The binder covers a short run of strand and loop on methionine--tRNA ligase from the Microgenomates group, a surface where a positively charged arginine sits among largely nonpolar neighbours. All structures and changes in binding described here are computed, with none measured at the bench.

The target sequence, which may be one domain of the enzyme: MKKDPITFDQFTALDIRVGYIVDCQRVEGSEKLLLSTVDLGADYGTVTILSGIGPWFGPADLKGKKTAFLANLAPRPMMGHISQGMMLLVDAEDDTGKPLIMDLPSDSIPGQILR

The starting design, a minibinder of 76 residues: MMTREEILEEVKEELYDLAKEYVENGTDEEDFLDEAWDWLEEQFEAREPGLVLTRDEAMEFYELMLYYWNEHKEEQ

Modelled complex:
């Protein structure tokens, strides 16, 4: 179903940028959460981001990847950690399917803006 | 009208009562923490649109949620 239109100003309020996953680990006590340490460029530095993709991915699948992140999401606690953003994923068509992690061009640099 | 500090303090006071209600209703801890966080964000938005907690403030509220939850659980 199509979402309602937004203005250009609403879109530009989102800080979507290249992030490099420096490290990743499972969250103790959670079957779903992976905790990524993500380099979001010089201004954000390295932040922690939680993603509910543990059923389909392990830490080794994420460590070293460059993908897109929403950087300016309000901090949210999850299982004793603070998530400081959100990984952008290709959602599965059904609720049992594996999401997809986007690949970015090899010459992309952490902190570069997606627009 | 209200300062940022006054808003945060007021919401902390209401959080105490919210946790009591969830405990009395038999809600499990995970559901309380998740639902209370959504409630908390709604309370900030209602008082000051666009109010966002810092990382340290978010951790403080999270720890307070756990503290109130455990206190009310012990009283049952």
């Amino acid at each position: 179903m199509k979402k309602d239109p937004i203005t250009f100003d609403q879109f530009t309020a989102l800080d979507i940028r290249v992030g490099y996953i420096v490290d990743c680990q499972r969250v103790e006590g959670s079957e779903k959460l992976l905790l990524s340490t993500v380099d979001l460029g010089a201004d954000y530095g390295t932040v922690t981001i939680l993603s509910g993709i543990g059923p389909w991915f392990g830490p080794a699948d994420l460590k070293g990847k460059k993908t897109a992140f929403l950087a300016n999401l309000a901090p949210r606690p999850m299982m004793g950690h603070i998530s400081q953003g959100m990984m952008l994923l290709v959602d599965a068509e059904d609720d049992t399917g594996k999401p997809l992690i986007m690949d970015l061009p090899s010459d992309s640099i952490p902190g570069q803006i997606l627009r | 009208m209200m300062t940022r500090e006054e808003i945060l303090e007021e919401v902390k006071e209401e959080l105490y009562d919210l946790a009591k209600e969830y405990v009395e209703n038999g809600t499990d801890e995970e559901d309380f923490l998740d639902e209370a966080w959504d409630w908390l964000e709604e309370q900030f938005e209602a008082r000051e649109p666009g109010l966002v907690l810092t990382r340290d403030e978010a951790m403080e509220f999270y720890e307070l949620m756990l503290y109130y939850w455990n206190e009310h659980k012990e009283e049952q």

On the binder's helix 2, Asp34, Asp38 and Glu41 form salt bridges with target Arg76, while Trp37 rests against that arginine and target Pro77. Binder Val52, in a loop, meets target Ala74. From helix 3, Arg55 lies against target Ile82 and Gln84, Met59 against Ile82, and Tyr62 against Pro77 and Gly80. Each round alters the baseline, meaning the best design so far, and is compared with it.

Round 1. What does Y62W, in the binder's helix 3, do to the starting design?

Prediction: The modelled interaction gets much weaker. Tyr62 lies against target Pro77 and Gly80 and hydrogen bonds to the Gly80 backbone, whereas the tryptophan variant cannot be placed reliably. Tryptophan is also aromatic, but its bulkier ring and lack of a hydroxyl may suit this spot poorly.

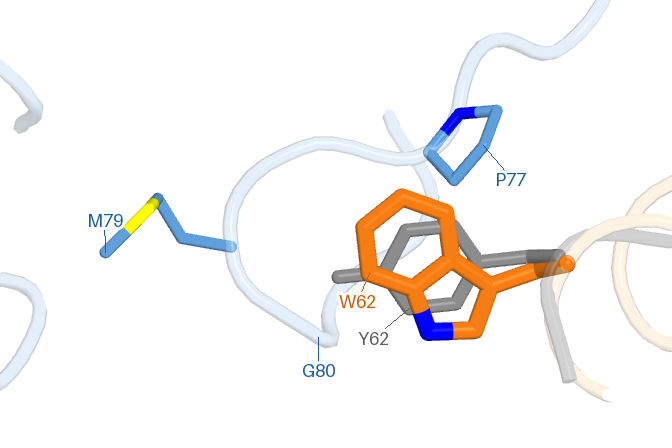
Y62W, with the old side chain in gray, the new one in orange, and target Pro77, Met79 and Gly80 in blue. Dashes in these pictures mark polar contacts in a single prediction; the text follows the consensus of the predictions, so the two can differ.

Round 2. What if Y62W comes with E35K, in helix 2?

Prediction: Again the modelled interaction is far weaker. Binder Glu35 has no consistent partner on the target, and with its charge reversed and Tyr62 replaced, no dependable binding position emerges. The tryptophan alone could account for this, so the lysine's effect is unknown.

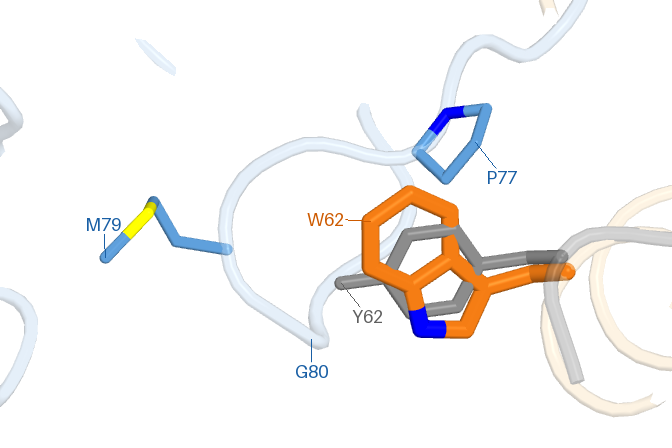
The Y62W change beside target Pro77, Met79 and Gly80.

Round 3. How does the design respond to W37V, in helix 2?

Prediction: The modelled interaction weakens. The broad ring of Trp37 covers target Arg76 and Pro77, both favorable partners for an aromatic face. Valine is probably too small to span them, although the variant's placement is too uncertain to show this.

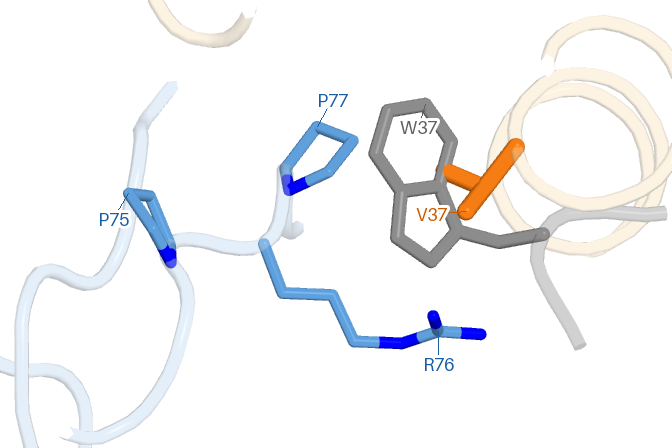
W37V with target Pro75, Arg76 and Pro77.

Round 4. What follows from pairing Y62W with E71K, both in helix 3?

Prediction: The pair gives a weaker modelled interaction, and the starting design remains the baseline. Binder Glu71 has no lasting contact to lose, and the variant finds no reliable position, so losing the tyrosine is again the likely cause. The contacts do not explain why this drop is smaller than with Y62W alone.

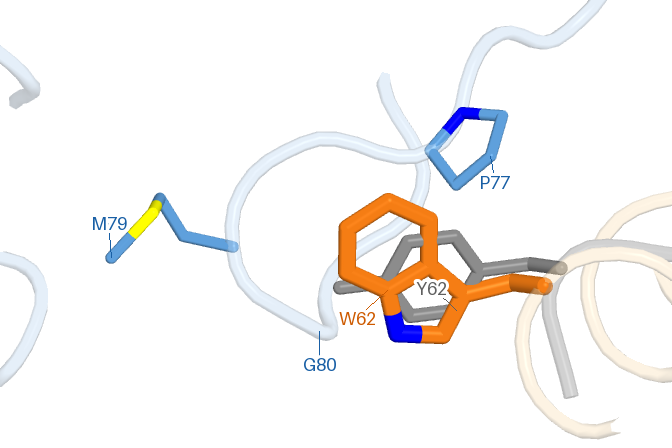
Target Pro77, Met79 and Gly80 around the Y62W change.

Round 5. What is the effect of F32A, in helix 2?

Prediction: The modelled interaction gets stronger, and F32A enters the baseline. Neither phenylalanine nor alanine here keeps in touch with the target, but neighbouring binder residues gain contacts. Glu30 hydrogen bonds to target Ser30 and leans on target Met79, and Asp31 forms a salt bridge with target Lys32. Removing the bulky ring may let this end of the helix settle against the target's loops.

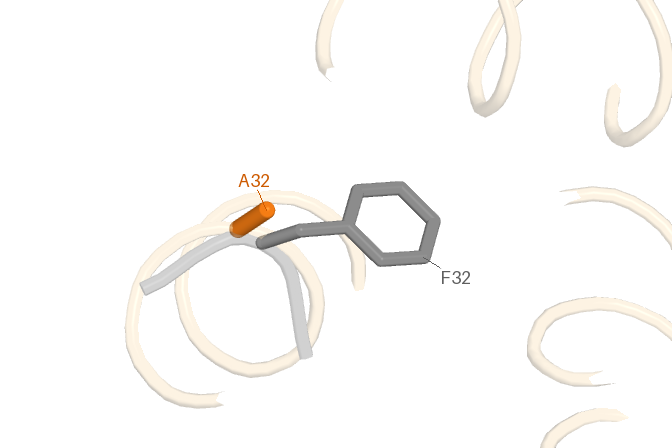
F32A, with the old binder laid onto the new pose and no target residue near enough to draw.

Round 6. How do D31I and D38E, both in helix 2, fare together?

Prediction: They weaken the modelled interaction sharply. In the baseline, Asp31 pairs with target Lys32 and Asp38 with target Arg76; the variant has no trustworthy placement. Isoleucine removes one charge, while glutamate carries the other on a longer arm. Either could upset a salt bridge, and their effects cannot be separated.

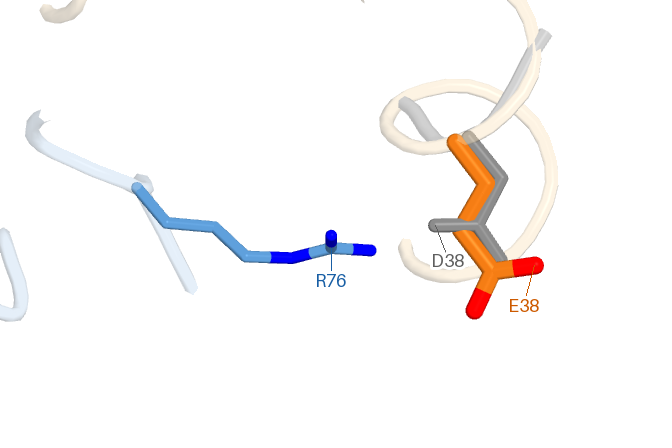
D38E near target Arg76, with the variant laid onto the earlier design's pose.

Round 7. What happens with E30I in helix 2 and M59T in helix 3?

Prediction: A much weaker modelled interaction results. Glu30 hydrogen bonds to target Ser30 and also lies against target Lys32 and Met79, while Met59 meets target Ile82. The variant's position is uncertain, but an isoleucine side chain cannot make that hydrogen bond, and threonine offers less nonpolar reach than methionine. Both changes may contribute.

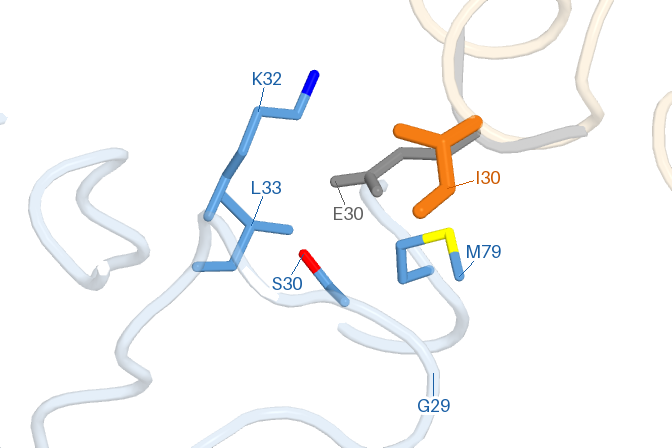
E30I overlaid on the earlier design's pose, near target Ser30, Lys32 and Met79.

Round 8. What about E30Q together with D38E?

Prediction: The modelled interaction becomes far weaker. Glu30's hydrogen bond to target Ser30 and Asp38's salt bridge with target Arg76 give way to a complex with no clear arrangement. Glutamine keeps the shape of its predecessor and glutamate keeps the charge, so the result suggests that charge at position 30, length at position 38, or both are important.

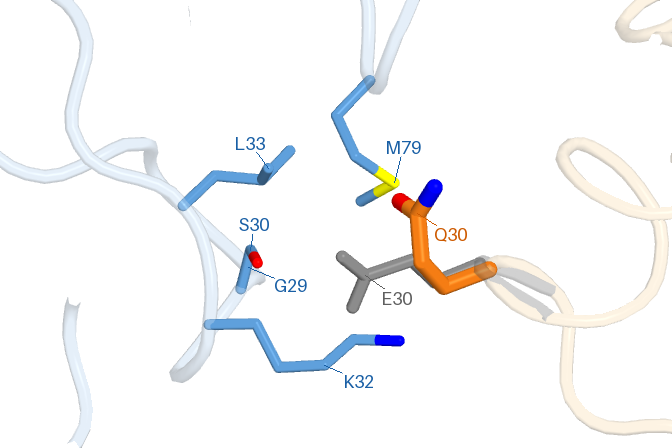
E30Q near target Ser30, Lys32 and Met79, with the variant placed on the earlier design's pose.

Round 9. What comes of N25D in helix 1 and E29L in helix 2?

Prediction: The modelled interaction strengthens, and both changes are carried forward. Binder position 25 has no steady partner before or after. Leu29 grazes target Met79, where Glu29 has no regular contact, while binder Tyr62 loses a hydrogen bond to the Met79 backbone. Leucine may be a better neighbour for methionine, but these contacts do not clearly explain the gain or credit either change.

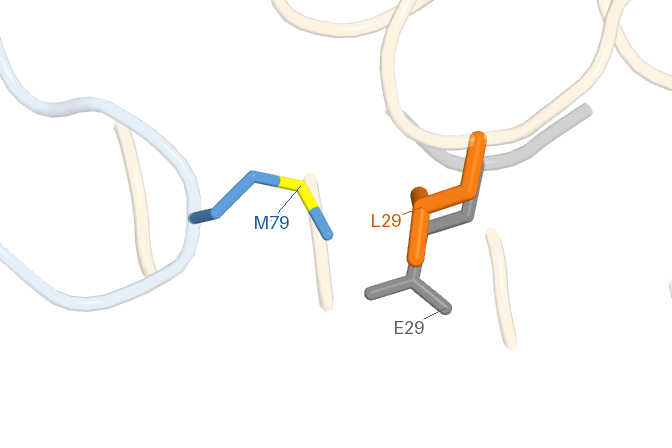
E29L beside target Met79.

Round 10. How does this baseline take Y62W along with the loop change T54D?

Prediction: Its modelled interaction gets weaker. Binder position 54 only brushes target Pro75, as threonine or aspartate. Trp62 keeps the tyrosine's packing against target Pro77, Met79 and Gly80 but lacks its hydrogen bond to the Gly80 backbone. That missing bond would fit the earlier Y62W results, though T54D may play a part.

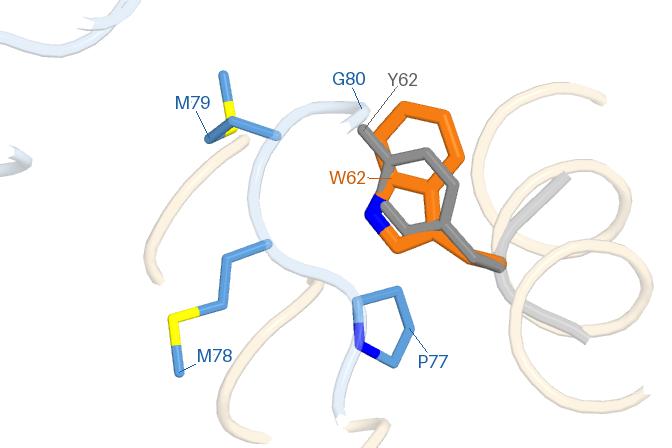
Y62W with target Pro77, Met78, Met79 and Gly80.

Round 11. What do E45N in helix 2 and R55E in helix 3 produce?

Prediction: They produce a stronger modelled interaction, and both join the baseline. Arg55 rests on target Ile82; Glu55 keeps that contact, adds packing against target Pro75 and hydrogen bonds to target Gln84. A carboxylate is a good acceptor for a glutamine amide. Binder position 45 has no stable contact in either form, making R55E the likelier contributor, although it is not tested alone.

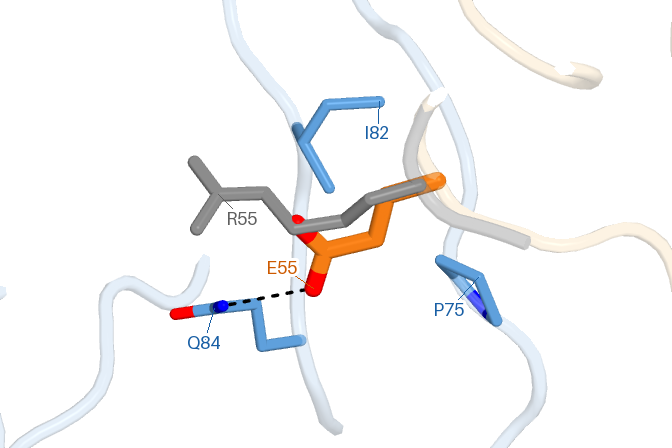
R55E among target Pro75, Ile82 and Gln84.

Round 12. Where does combining E30Q with E55W lead?

Prediction: It leads to a far weaker modelled interaction. The baseline's Glu30 and Glu55 hydrogen bond to target Ser30 and Gln84, respectively, and the variant cannot be positioned with confidence. Tryptophan's side chain cannot accept a hydrogen bond as glutamate does and may crowd the site, but E30Q also appears in an earlier large loss.

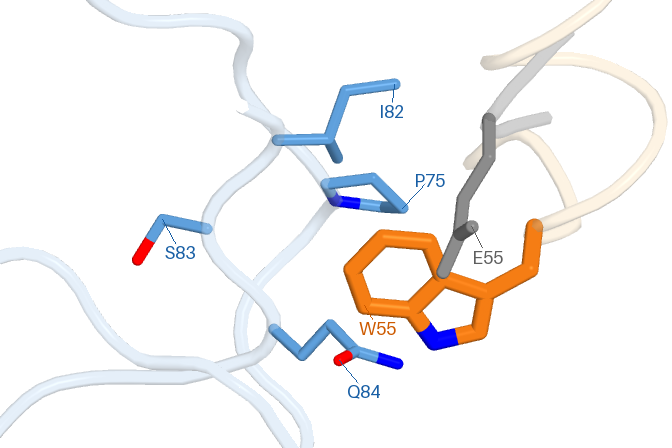
E55W with target Pro75, Ile82, Ser83 and Gln84.

Round 13. What results from D31E in helix 2 and L53P in the loop after it?

Prediction: The modelled interaction weakens greatly. Asp31 forms the salt bridge with target Lys32, and Leu53 only skims target Pro75; their replacements have no reliable placement. A longer acid might misalign the bridge, or proline might restrict the loop's backbone unfavorably.

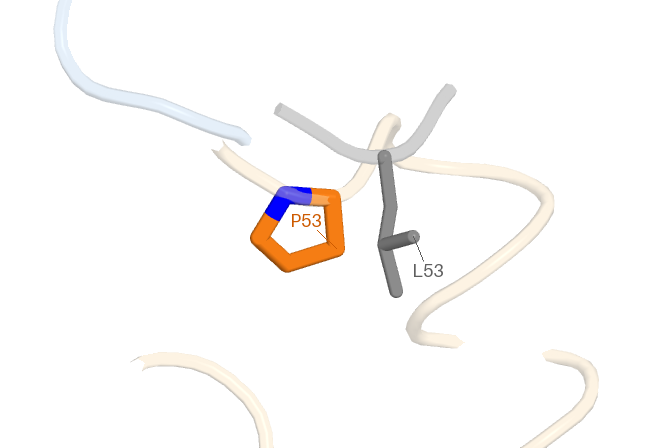
L53P laid onto the earlier design's pose, with no target residue close enough to draw.

Round 14. How does the combination of T54W and Y62M perform?

Prediction: Its modelled interaction is much weaker than the baseline's. Thr54 makes only glancing contact with target Pro75, whereas Tyr62 covers target Pro77, Met79 and Gly80 and bonds to the backbone there. No dependable arrangement emerges for the variant. Methionine lacks both the ring and the hydroxyl, a plausible cause, though a bulky tryptophan in the loop could also interfere.

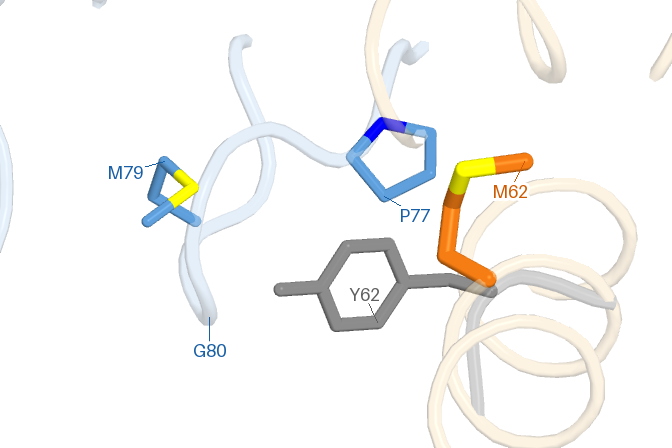
Y62M superimposed on the earlier design's pose, beside target Pro77, Met79 and Gly80.

Round 15. What does E30F do by itself?

Prediction: It makes the modelled interaction far weaker. Phe30 still lies against target Met79 but loses the glutamate's hydrogen bond and packing with target Ser30. This single change suggests that nonpolar contact cannot substitute for the polar one. A preference for a carboxylate here would also fit the isoleucine and glutamine variants.

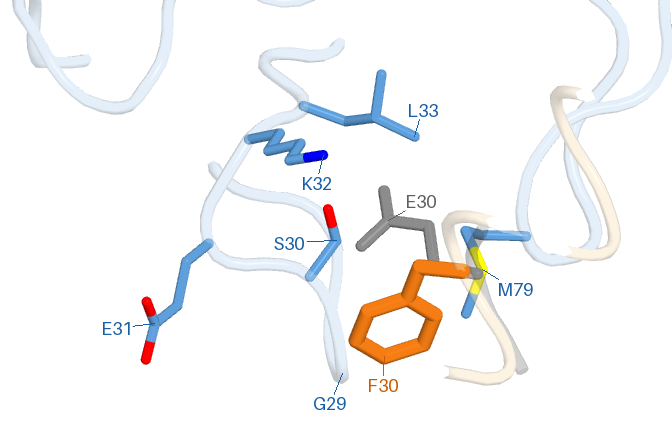
E30F beside target residues Gly29 to Leu33 and Met79.

Round 16. What is the outcome of V52I, in the loop between helices 2 and 3?

Prediction: The modelled interaction stays about the same, and the baseline keeps Val52. Both side chains sit against target Ala74. Each is branched and nonpolar, and isoleucine's extra carbon apparently adds little.

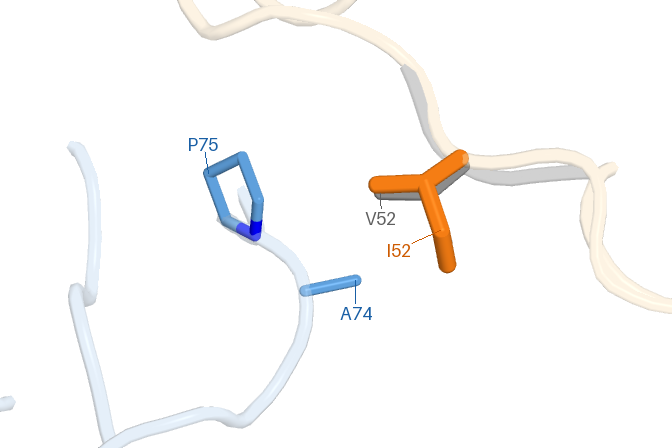
V52I next to target Ala74 and Pro75.

Round 17. What happens with M1G, at the binder's amino terminus?

Prediction: The modelled interaction is essentially unchanged, so Met1 stays. Neither methionine nor glycine makes lasting contact with the target, which probably explains why removing the side chain matters so little.

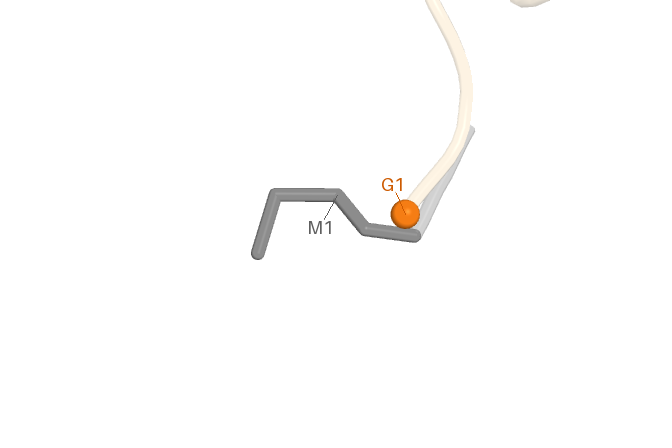
M1G, with no target residue near enough to appear.

Round 18. How do E30I and E55Q affect the design?

Prediction: The modelled interaction gets much weaker. Both glutamates that hydrogen bond to target Ser30 and Gln84 are replaced, and the binder's position becomes uncertain. Glutamine could in principle still form a hydrogen bond at position 55. Since every variant lacking Glu30 suffers a large loss, E55Q cannot be judged separately.

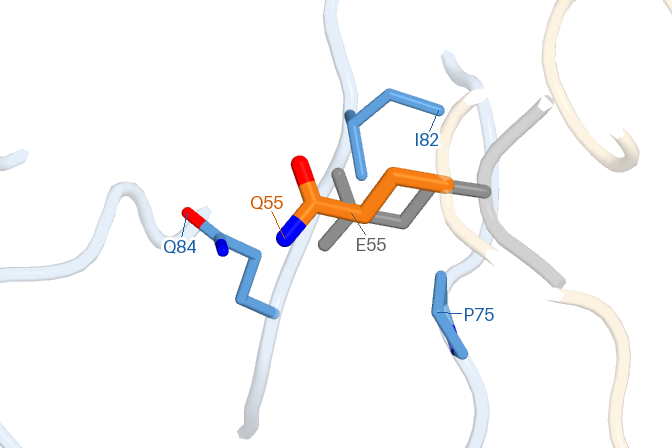
E55Q with target Pro75, Ile82 and Gln84.

The best design overall is the baseline from round 11, carrying N25D, E29L, F32A, E45N and R55E. Its modelled interaction is far stronger than the starting design's, and its interface is predicted with confidence.

The final sequence: MMTREEILEEVKEELYDLAKEYVEDGTDLEDALDEAWDWLEEQFNAREPGLVLTEDEAMEFYELMLYYWNEHKEEQ

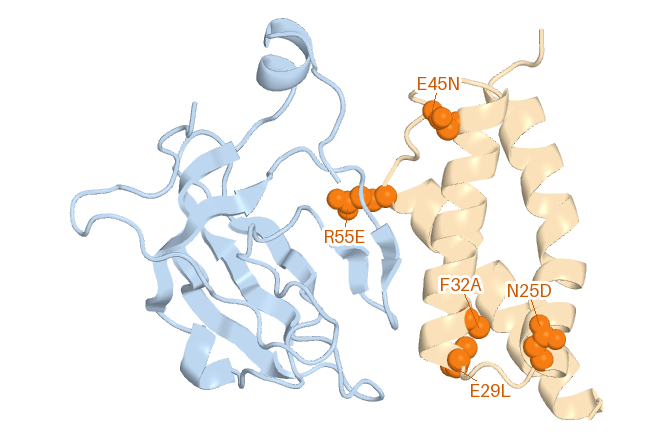
The whole final complex, with the target in pale blue, the binder in pale orange, and side chains that differ from the start as orange spheres.

Against this target, the predictions favor an acidic binder face with aromatic rings over target Pro77. Binder Asp34, Asp38 and Glu41 gather around target Arg76, with the broad ring of Trp37 alongside. Position 62 is best served by tyrosine, which combines packing with a hydrogen bond to the target's Gly80 backbone. Binder Val52, Ala58 and Met59 supply nonpolar contacts with target Ala74, Pro77 and Ile82, respectively, and isoleucine does about as well at position 52.

Around that centre, the predictions favor binder Glu30 facing target Ser30, Asp31 facing target Lys32, and a small alanine in place of phenylalanine at binder position 32. They also favor Glu55 facing target Gln84, though the evidence for positions 31 and 55 comes from paired changes.

The clearest things to avoid are tryptophan at binder position 62, a small side chain such as valine at 37, and a nonpolar replacement for Glu30. Lengthening Asp31 or Asp38 to glutamate also deserves caution, since each appears only in pairs with a much weaker predicted interaction.